User: The target is a transcriptional repressor from Mesorhizobium sp.

Target sequence: MPRRNQQLVLGALARSERPMGAYELLELLRQEGLRSPLQIYRALDRLIEEGLVHRIESLSAFALCVHSECTHGRAAFAICANCGRASEVHDPALERVLRRIARRQGFRTKSATVELSGLCEACAHA

Starting nanobody, numbered sequentially: DVQLVESGGGLVNPGGSLRLSCAASGRSVSDLSVGWFRQAPGKEREFVVAISRDGSTKDAVSLEGRFTISRDNAKNTVYLQINSLRPEDTAVYYCASNSLRTDVDLADEEVYEYWGQGTLVTVSS

Co-folded model of the target and the binder:
Amino acid sequence: MPRRNQQLVLGALARSERPMGAYELLELLRQEGLRSPLQIYRALDRLIEEGLVHRIESLSAFALCVHSECTHGRAAFAICANCGRASEVHDPALERVLRRIARRQGFRTKSATVELSGLCEACAHA
Amino acid sequence: DVQLVESGGGLVNPGGSLRLSCAASGRSVSDLSVGWFRQAPGKEREFVVAISRDGSTKDAVSLEGRFTISRDNAKNTVYLQINSLRPEDTAVYYCASNSLRTDVDLADEEVYEYWGQGTLVTVSS
Repeated sequence: MPRRNQQLVLGALARSERPMGAYELLELLRQEGLRSPLQIYRALDRLIEEGLVHRIESLSAFALCVHSECTHGRAAFAICANCGRASEVHDPALERVLRRIARRQGFRTKSATVELSGLCEACAHA
Repeated sequence: DVQLVESGGGLVNPGGSLRLSCAASGRSVSDLSVGWFRQAPGKEREFVVAISRDGSTKDAVSLEGRFTISRDNAKNTVYLQINSLRPEDTAVYYCASNSLRTDVDLADEEVYEYWGQGTLVTVSS
């Protein structure tokens, strides 16, 4: 059932503090009856369309996105280079800067992604 | 709801060139990722080349760049240009597509939703 697969994928991502790849999700969810990467990708495609999931480009992996900017094709994440944890970054000033830059260039933005790579608080103090 | 029809196969001499066509219906090729696969007699089907929705391409390294994919949105058709043909290129060539918006490994045949019936290319020896 397509909606069951979406809920399984969303649930797996919700329980993880790290982004997960499609084949990692398939292996995790194989016991739930998902047998092919197409089932995972269809679920992810739907979840991304609904603004609930975002692809982390630098990791080729997927993470929950709870902020409304994901439904508008905009997302920002801070990714720990040590533990792999990804946190959604929300700052209205970032959006304003990106719009100003595009306006100055005469550029009509369809989507924007910002990925910060560094150390989370825990890993920076370890 | 997507149909794919390959054409352009036939008998060719070694060293020659051939262009295969994959005509799509039911959806615009600009909304599809399209891949070409081939299956030689007695062998497993293998990836040749693909074009993503955004126009980027991926090819099998072992084919040494002899295979080029292109897309014509006006004709709703994807082409496979095969150059410097060799007897080992003899195979049935299939086009396949998916409408996924998520980037996927286009070399993995399991990510494709729709498949054509294939067109035979025979390279004489």

Every structure and binding outcome here comes from prediction, with nothing measured.

Is Y112H in the nanobody a gain-of-affinity substitution?

Reply: No, predicted affinity is about the same. Tyr112, in the binder's CDR3 loop, only grazes target Leu38, so it may have little to lose, though the mutant cannot be placed reliably. The starting sequence remains the working design.

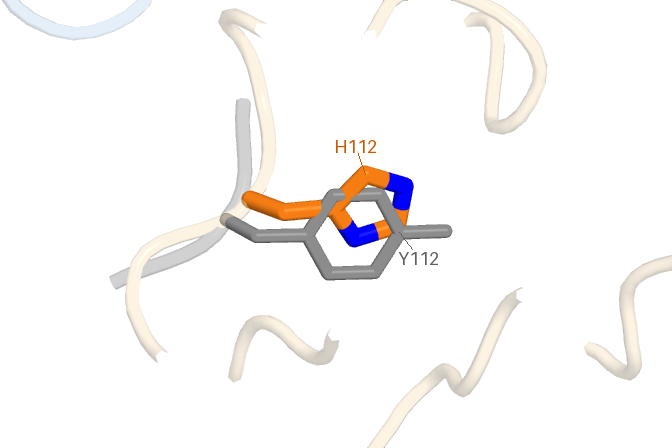
Y112H, with no target residue near enough to draw; close-ups show the old side chain gray, the new one orange and target residues blue. The close-ups each come from a single predicted structure, whose polar contacts are dashed; the text follows the consensus of the predictions, so the two can differ.

User: Would you expect L100W to destabilise the complex?

Reply: Yes, the complex is predicted to be less stable. Leu100 in CDR3 rests against the target's helical residues Leu38, Tyr41 and Arg42. Tryptophan may be too bulky there, although its placement is uncertain. Leucine stays.

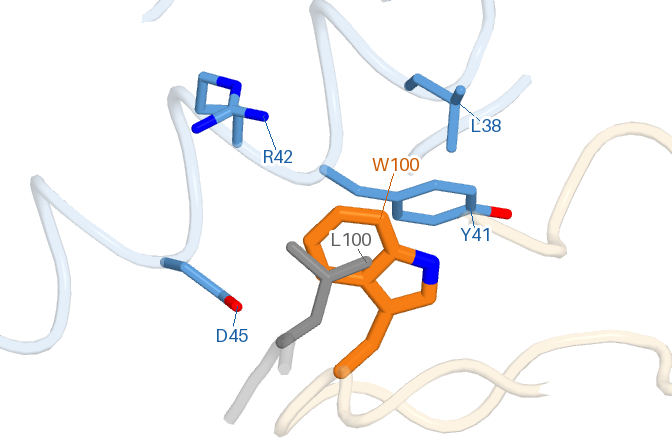
L100W beside target Leu38, Tyr41, Arg42 and Asp45.

User: True or false: E113Q would outperform the working design in binding the target.

Reply: False, it is predicted to underperform. Glu113 in CDR3 touches target Leu38 and forms a salt bridge with target Arg42. The mutant has no dependable pose, but glutamine is similar in size and neutral, suggesting that the charge matters.

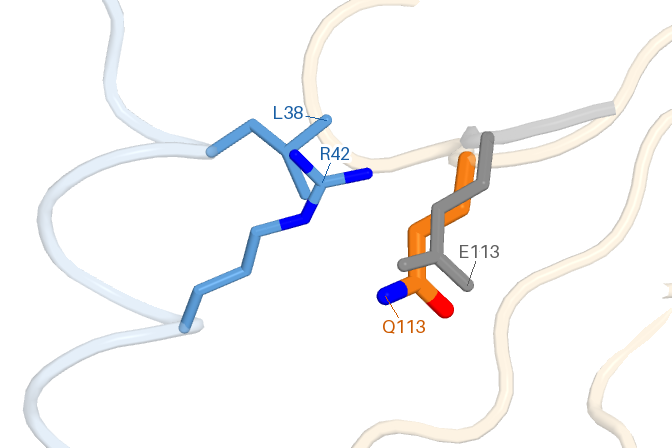
E113Q beside target Leu38 and Arg42.

User: Does D108T gain affinity?

Reply: No, computed affinity is essentially unchanged, so Asp108 stays. This CDR3 residue hydrogen-bonds to target Tyr23, which threonine only brushes. The bond seems to add little, perhaps because water competes for it.

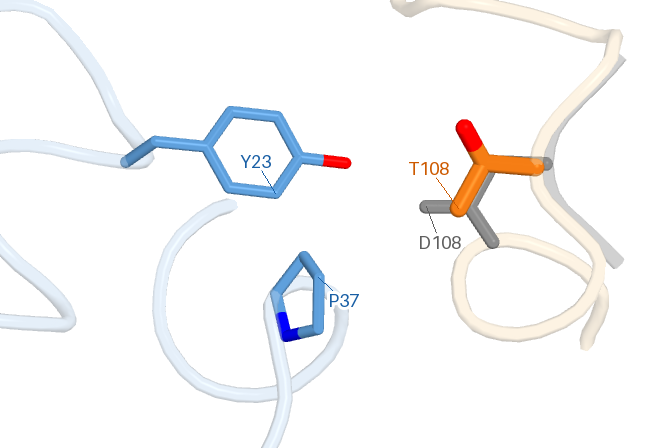
D108T beside target Tyr23 and Pro37.

User: Would V104S destabilise the complex?

Reply: Yes, the predictions point to a weaker complex. Val104 in CDR3 lies against target Tyr41. Small, polar serine probably covers that aromatic ring less well, though the mutant's contacts are uncertain.

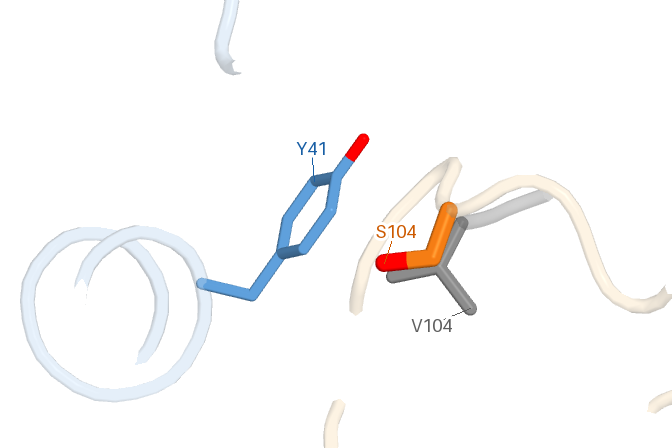
V104S laid onto the earlier design's pose, beside target Tyr41.

User: True or false: T102I would outperform the working design.

Reply: True, it is predicted to bind better and becomes the working design. Thr102 in CDR3 contacts target Tyr41 and Phe62, and hydrogen-bonds to target Asp45 through both side chain and backbone. Isoleucine keeps the backbone bond and packs against Tyr41 and Asp45, so nonpolar bulk seems worth more here than a hydroxyl. Binder Leu100 also reaches Asp45, while binder Arg101 comes near target Arg46, a possible repulsion.

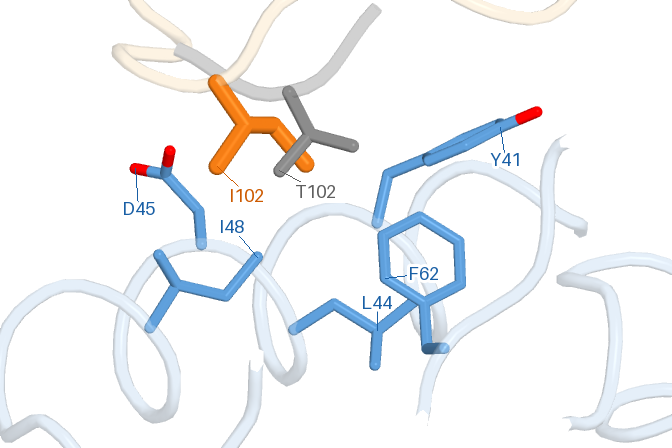
T102I among target Tyr41, Leu44, Asp45, Ile48 and Phe62.

User: Is I102P a gain-of-affinity substitution?

Reply: No, it reduces predicted affinity. No trustworthy pose emerges, but proline lacks a backbone NH, so it would presumably forfeit the hydrogen bond from binder Ile102 to target Asp45.

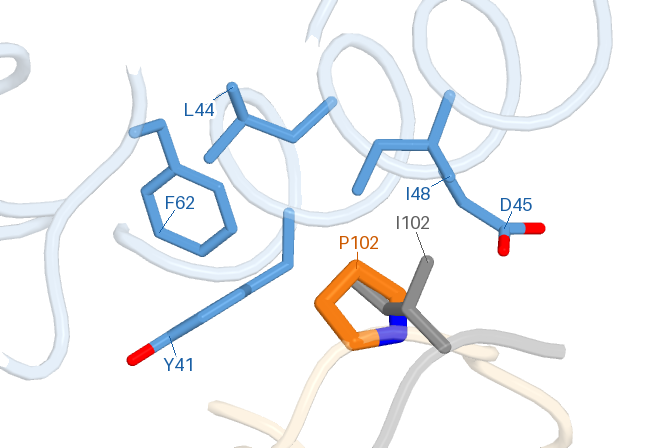
I102P among target Tyr41, Leu44, Asp45, Ile48 and Phe62.

User: Would you expect V104P to destabilise the complex?

Reply: No, the modelled complex is greatly stabilised, and this mutant becomes the working design. Proline sits against target Tyr41 as valine did, while binder Ile102 gains contact with target Leu44, and binder Val111 with target Pro37. Proline restricts the backbone and may hold CDR3 in a shape that fits.

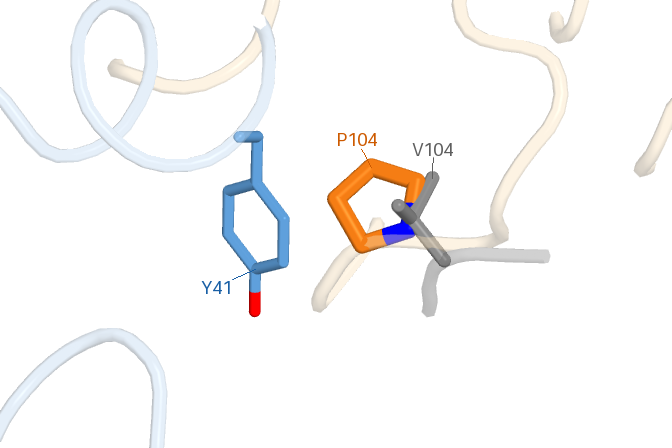
V104P beside target Tyr41.

User: True or false: I102T+D105I would outperform the working design.

Reply: False, it is expected to bind less well. Threonine loses the contact with target Ile48 and the backbone bond to target Asp45, while CDR3 position 105 touches target Tyr23 with either side chain. Binder Leu100 leaves Asp45, and binder Asp103 trades its backbone bond to target Arg55 for a salt bridge. The earlier T102I result makes threonine a suspect, but this mutant cannot separate the two substitutions.

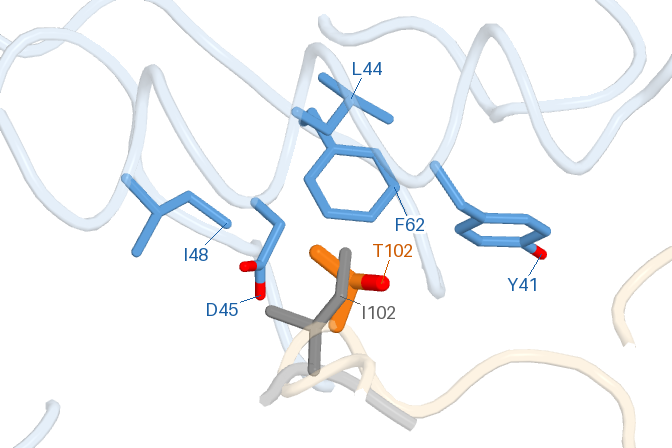
I102T among target Tyr41, Leu44, Asp45, Ile48 and Phe62.

User: Is D103E+E110R a gain-of-affinity pair?

Reply: Yes, predicted affinity improves, and both CDR3 substitutions enter the working design. Position 103 keeps its backbone bond to Arg55 on a target strand, and position 110 still leans on target Pro37 despite the charge reversal. These contacts do not explain the gain, and neither substitution can be credited alone.

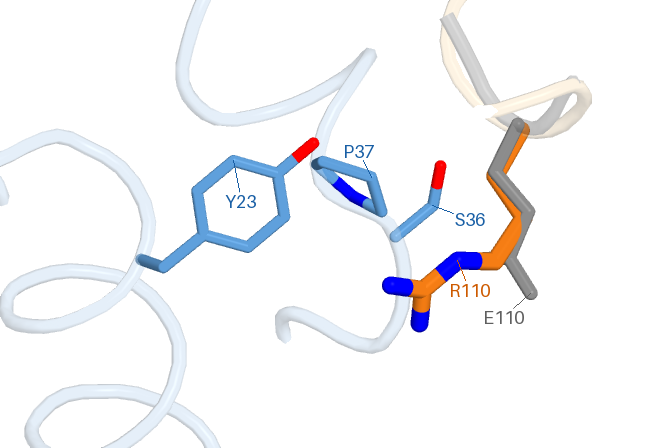
E110R beside target Tyr23, Ser36 and Pro37.

User: Would N98V destabilise the complex?

Reply: No, computed stability stays about the same. Asn98 in CDR3 has no lasting target contact, and valine only skims target Leu38, apparently too lightly to matter. Asparagine stays.

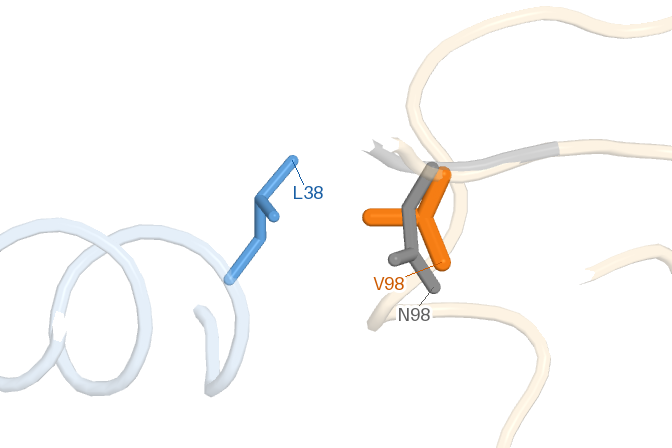
N98V beside target Leu38.

User: True or false: V111Y would outperform the working design.

Reply: False, it is predicted to bind far worse. Val111 in CDR3 nestles against target Pro37 and Tyr41. There may be no room for a tyrosine ring, though the mutant's pose is too uncertain to confirm this.

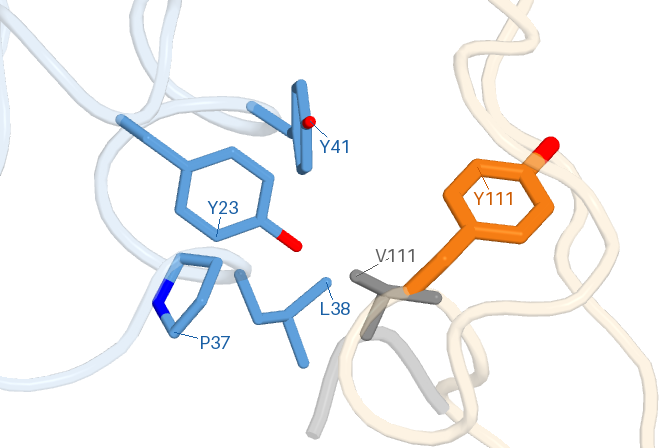
V111Y among target Tyr23, Pro37, Leu38 and Tyr41.

User: Is E113R a gain-of-affinity substitution?

Reply: No, predicted affinity falls sharply. Binder Glu113 packs against target Leu38 and Arg42 and pairs with the latter's charge, whereas arginine puts two positive charges together. The pose shifts, and binder Leu100 loses contact with target Asp45. Together with E113Q, this suggests that removing the negative charge hurts and reversing it hurts more.

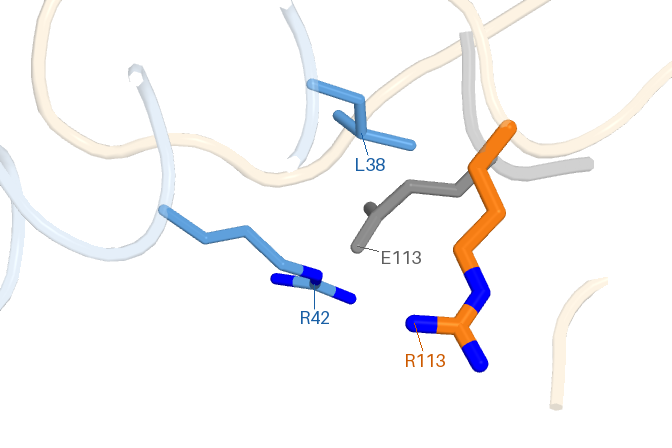
E113R beside target Leu38 and Arg42.

User: Would you expect E109P to destabilise the complex?

Reply: No, predicted stability hardly changes. Neither residue makes steady target contact from this CDR3 position, and the loop seems to tolerate proline. The working design keeps Glu109.

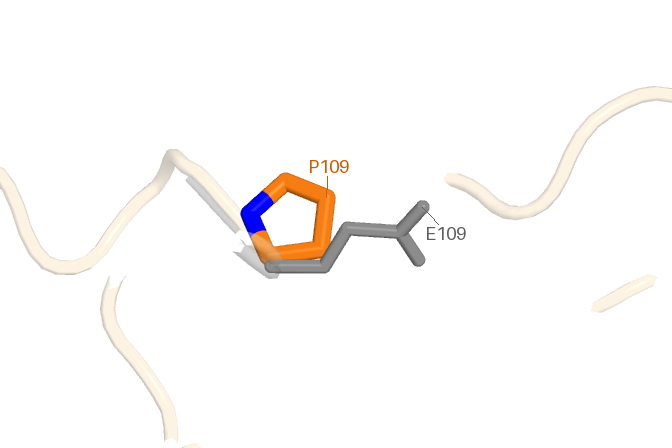
E109P, with no target residue near enough to draw.

User: True or false: I102Y would outperform the working design.

Reply: False, its modelled binding is much worse. Binder Ile102 fits among target Tyr41, Leu44, Asp45, Ile48 and Phe62. Tyrosine meets only target Ile48 and Arg55 and loses the backbone bond to Asp45. Binder Leu100 and Arg101 also stop packing against Asp45, and binder Glu103 loses its backbone bond to Arg55. The ring is probably too large, displacing its neighbours.

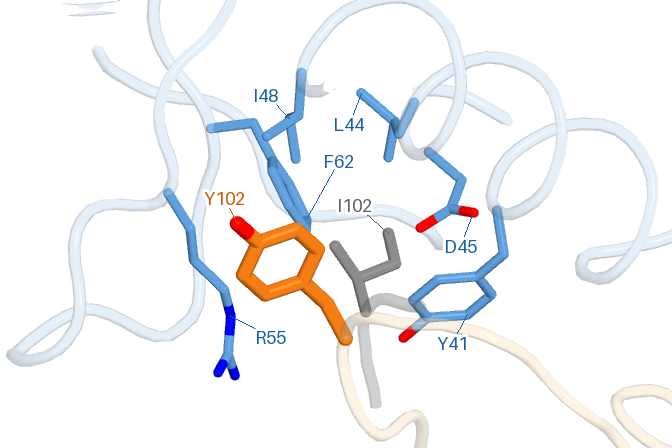
I102Y among target Tyr41, Leu44, Asp45, Ile48, Arg55 and Phe62.

User: Does I102S gain affinity?

Reply: No, computed affinity drops. Serine keeps the backbone bond to target Asp45, touches target Leu44 and Phe62, and hydrogen-bonds to the backbone of target Tyr41, but misses target Ile48. Binder Glu103 swaps its backbone bond to target Arg55 for packing and a salt bridge, and approaches the like-charged target Glu57. The new polar contacts apparently cannot replace isoleucine's nonpolar bulk.

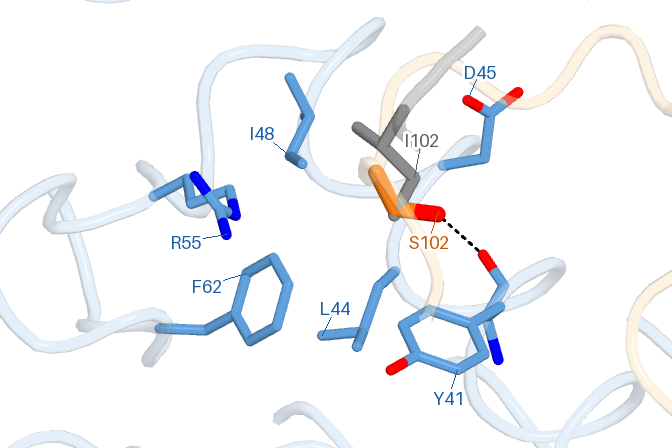
I102S among target Tyr41, Leu44, Asp45, Ile48, Arg55 and Phe62.

User: Would N98V+E109P destabilise the complex?

Reply: No, stability is expected to stay about level, as with each alone. Neither original residue holds a steady contact; binder Val98 just grazes target Leu38, and binder Pro109 adds no lasting contact. Neither is kept.

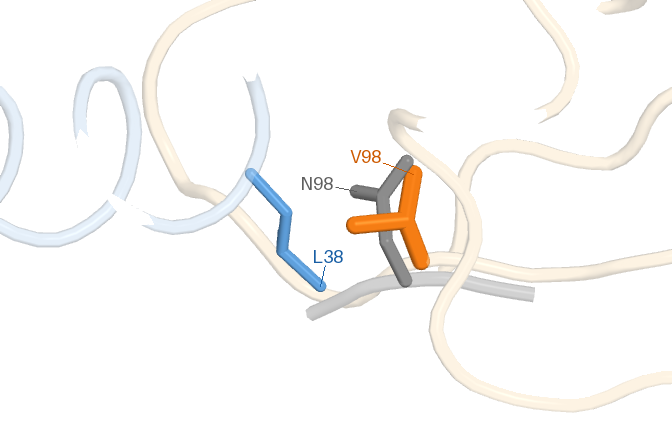
N98V beside target Leu38.

User: Which design is best overall, and what does this target want from a binder?

Reply: The best carries T102I+D103E+V104P+E110R. It is predicted to bind far better than the start, with moderate confidence in its interface.

Final sequence: DVQLVESGGGLVNPGGSLRLSCAASGRSVSDLSVGWFRQAPGKEREFVVAISRDGSTKDAVSLEGRFTISRDNAKNTVYLQINSLRPEDTAVYYCASNSLRIEPDLADERVYEYWGQGTLVTVSS

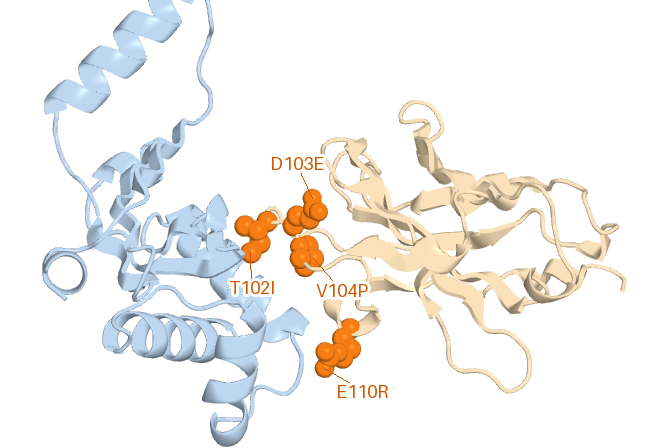
The final complex, with the target pale blue, the binder pale orange and side chains that differ from the start as orange spheres.

The predictions favor a CDR3 that lays compact nonpolar side chains on the helical surface around target Tyr41. On the binder, that means leucine at 100, isoleucine at 102 with its backbone bonded to target Asp45, proline at 104 and valine at 111. They also favor a negative charge at 113, opposite target Arg42.

Around this core, binder Glu103 and Arg110 are favored as a pair. Binder Arg101 bonds to target Asp45 and Glu49, though no mutant tests it, and binder Asp105 and Asp108 meet target Tyr23. The substitutions tried at binder positions 98, 108, 109 and 112 make little difference.

The predictions disfavor large aromatics at binder positions 100, 102 and 111, serine at 102 or 104, proline at 102, and a neutral or positive residue at 113.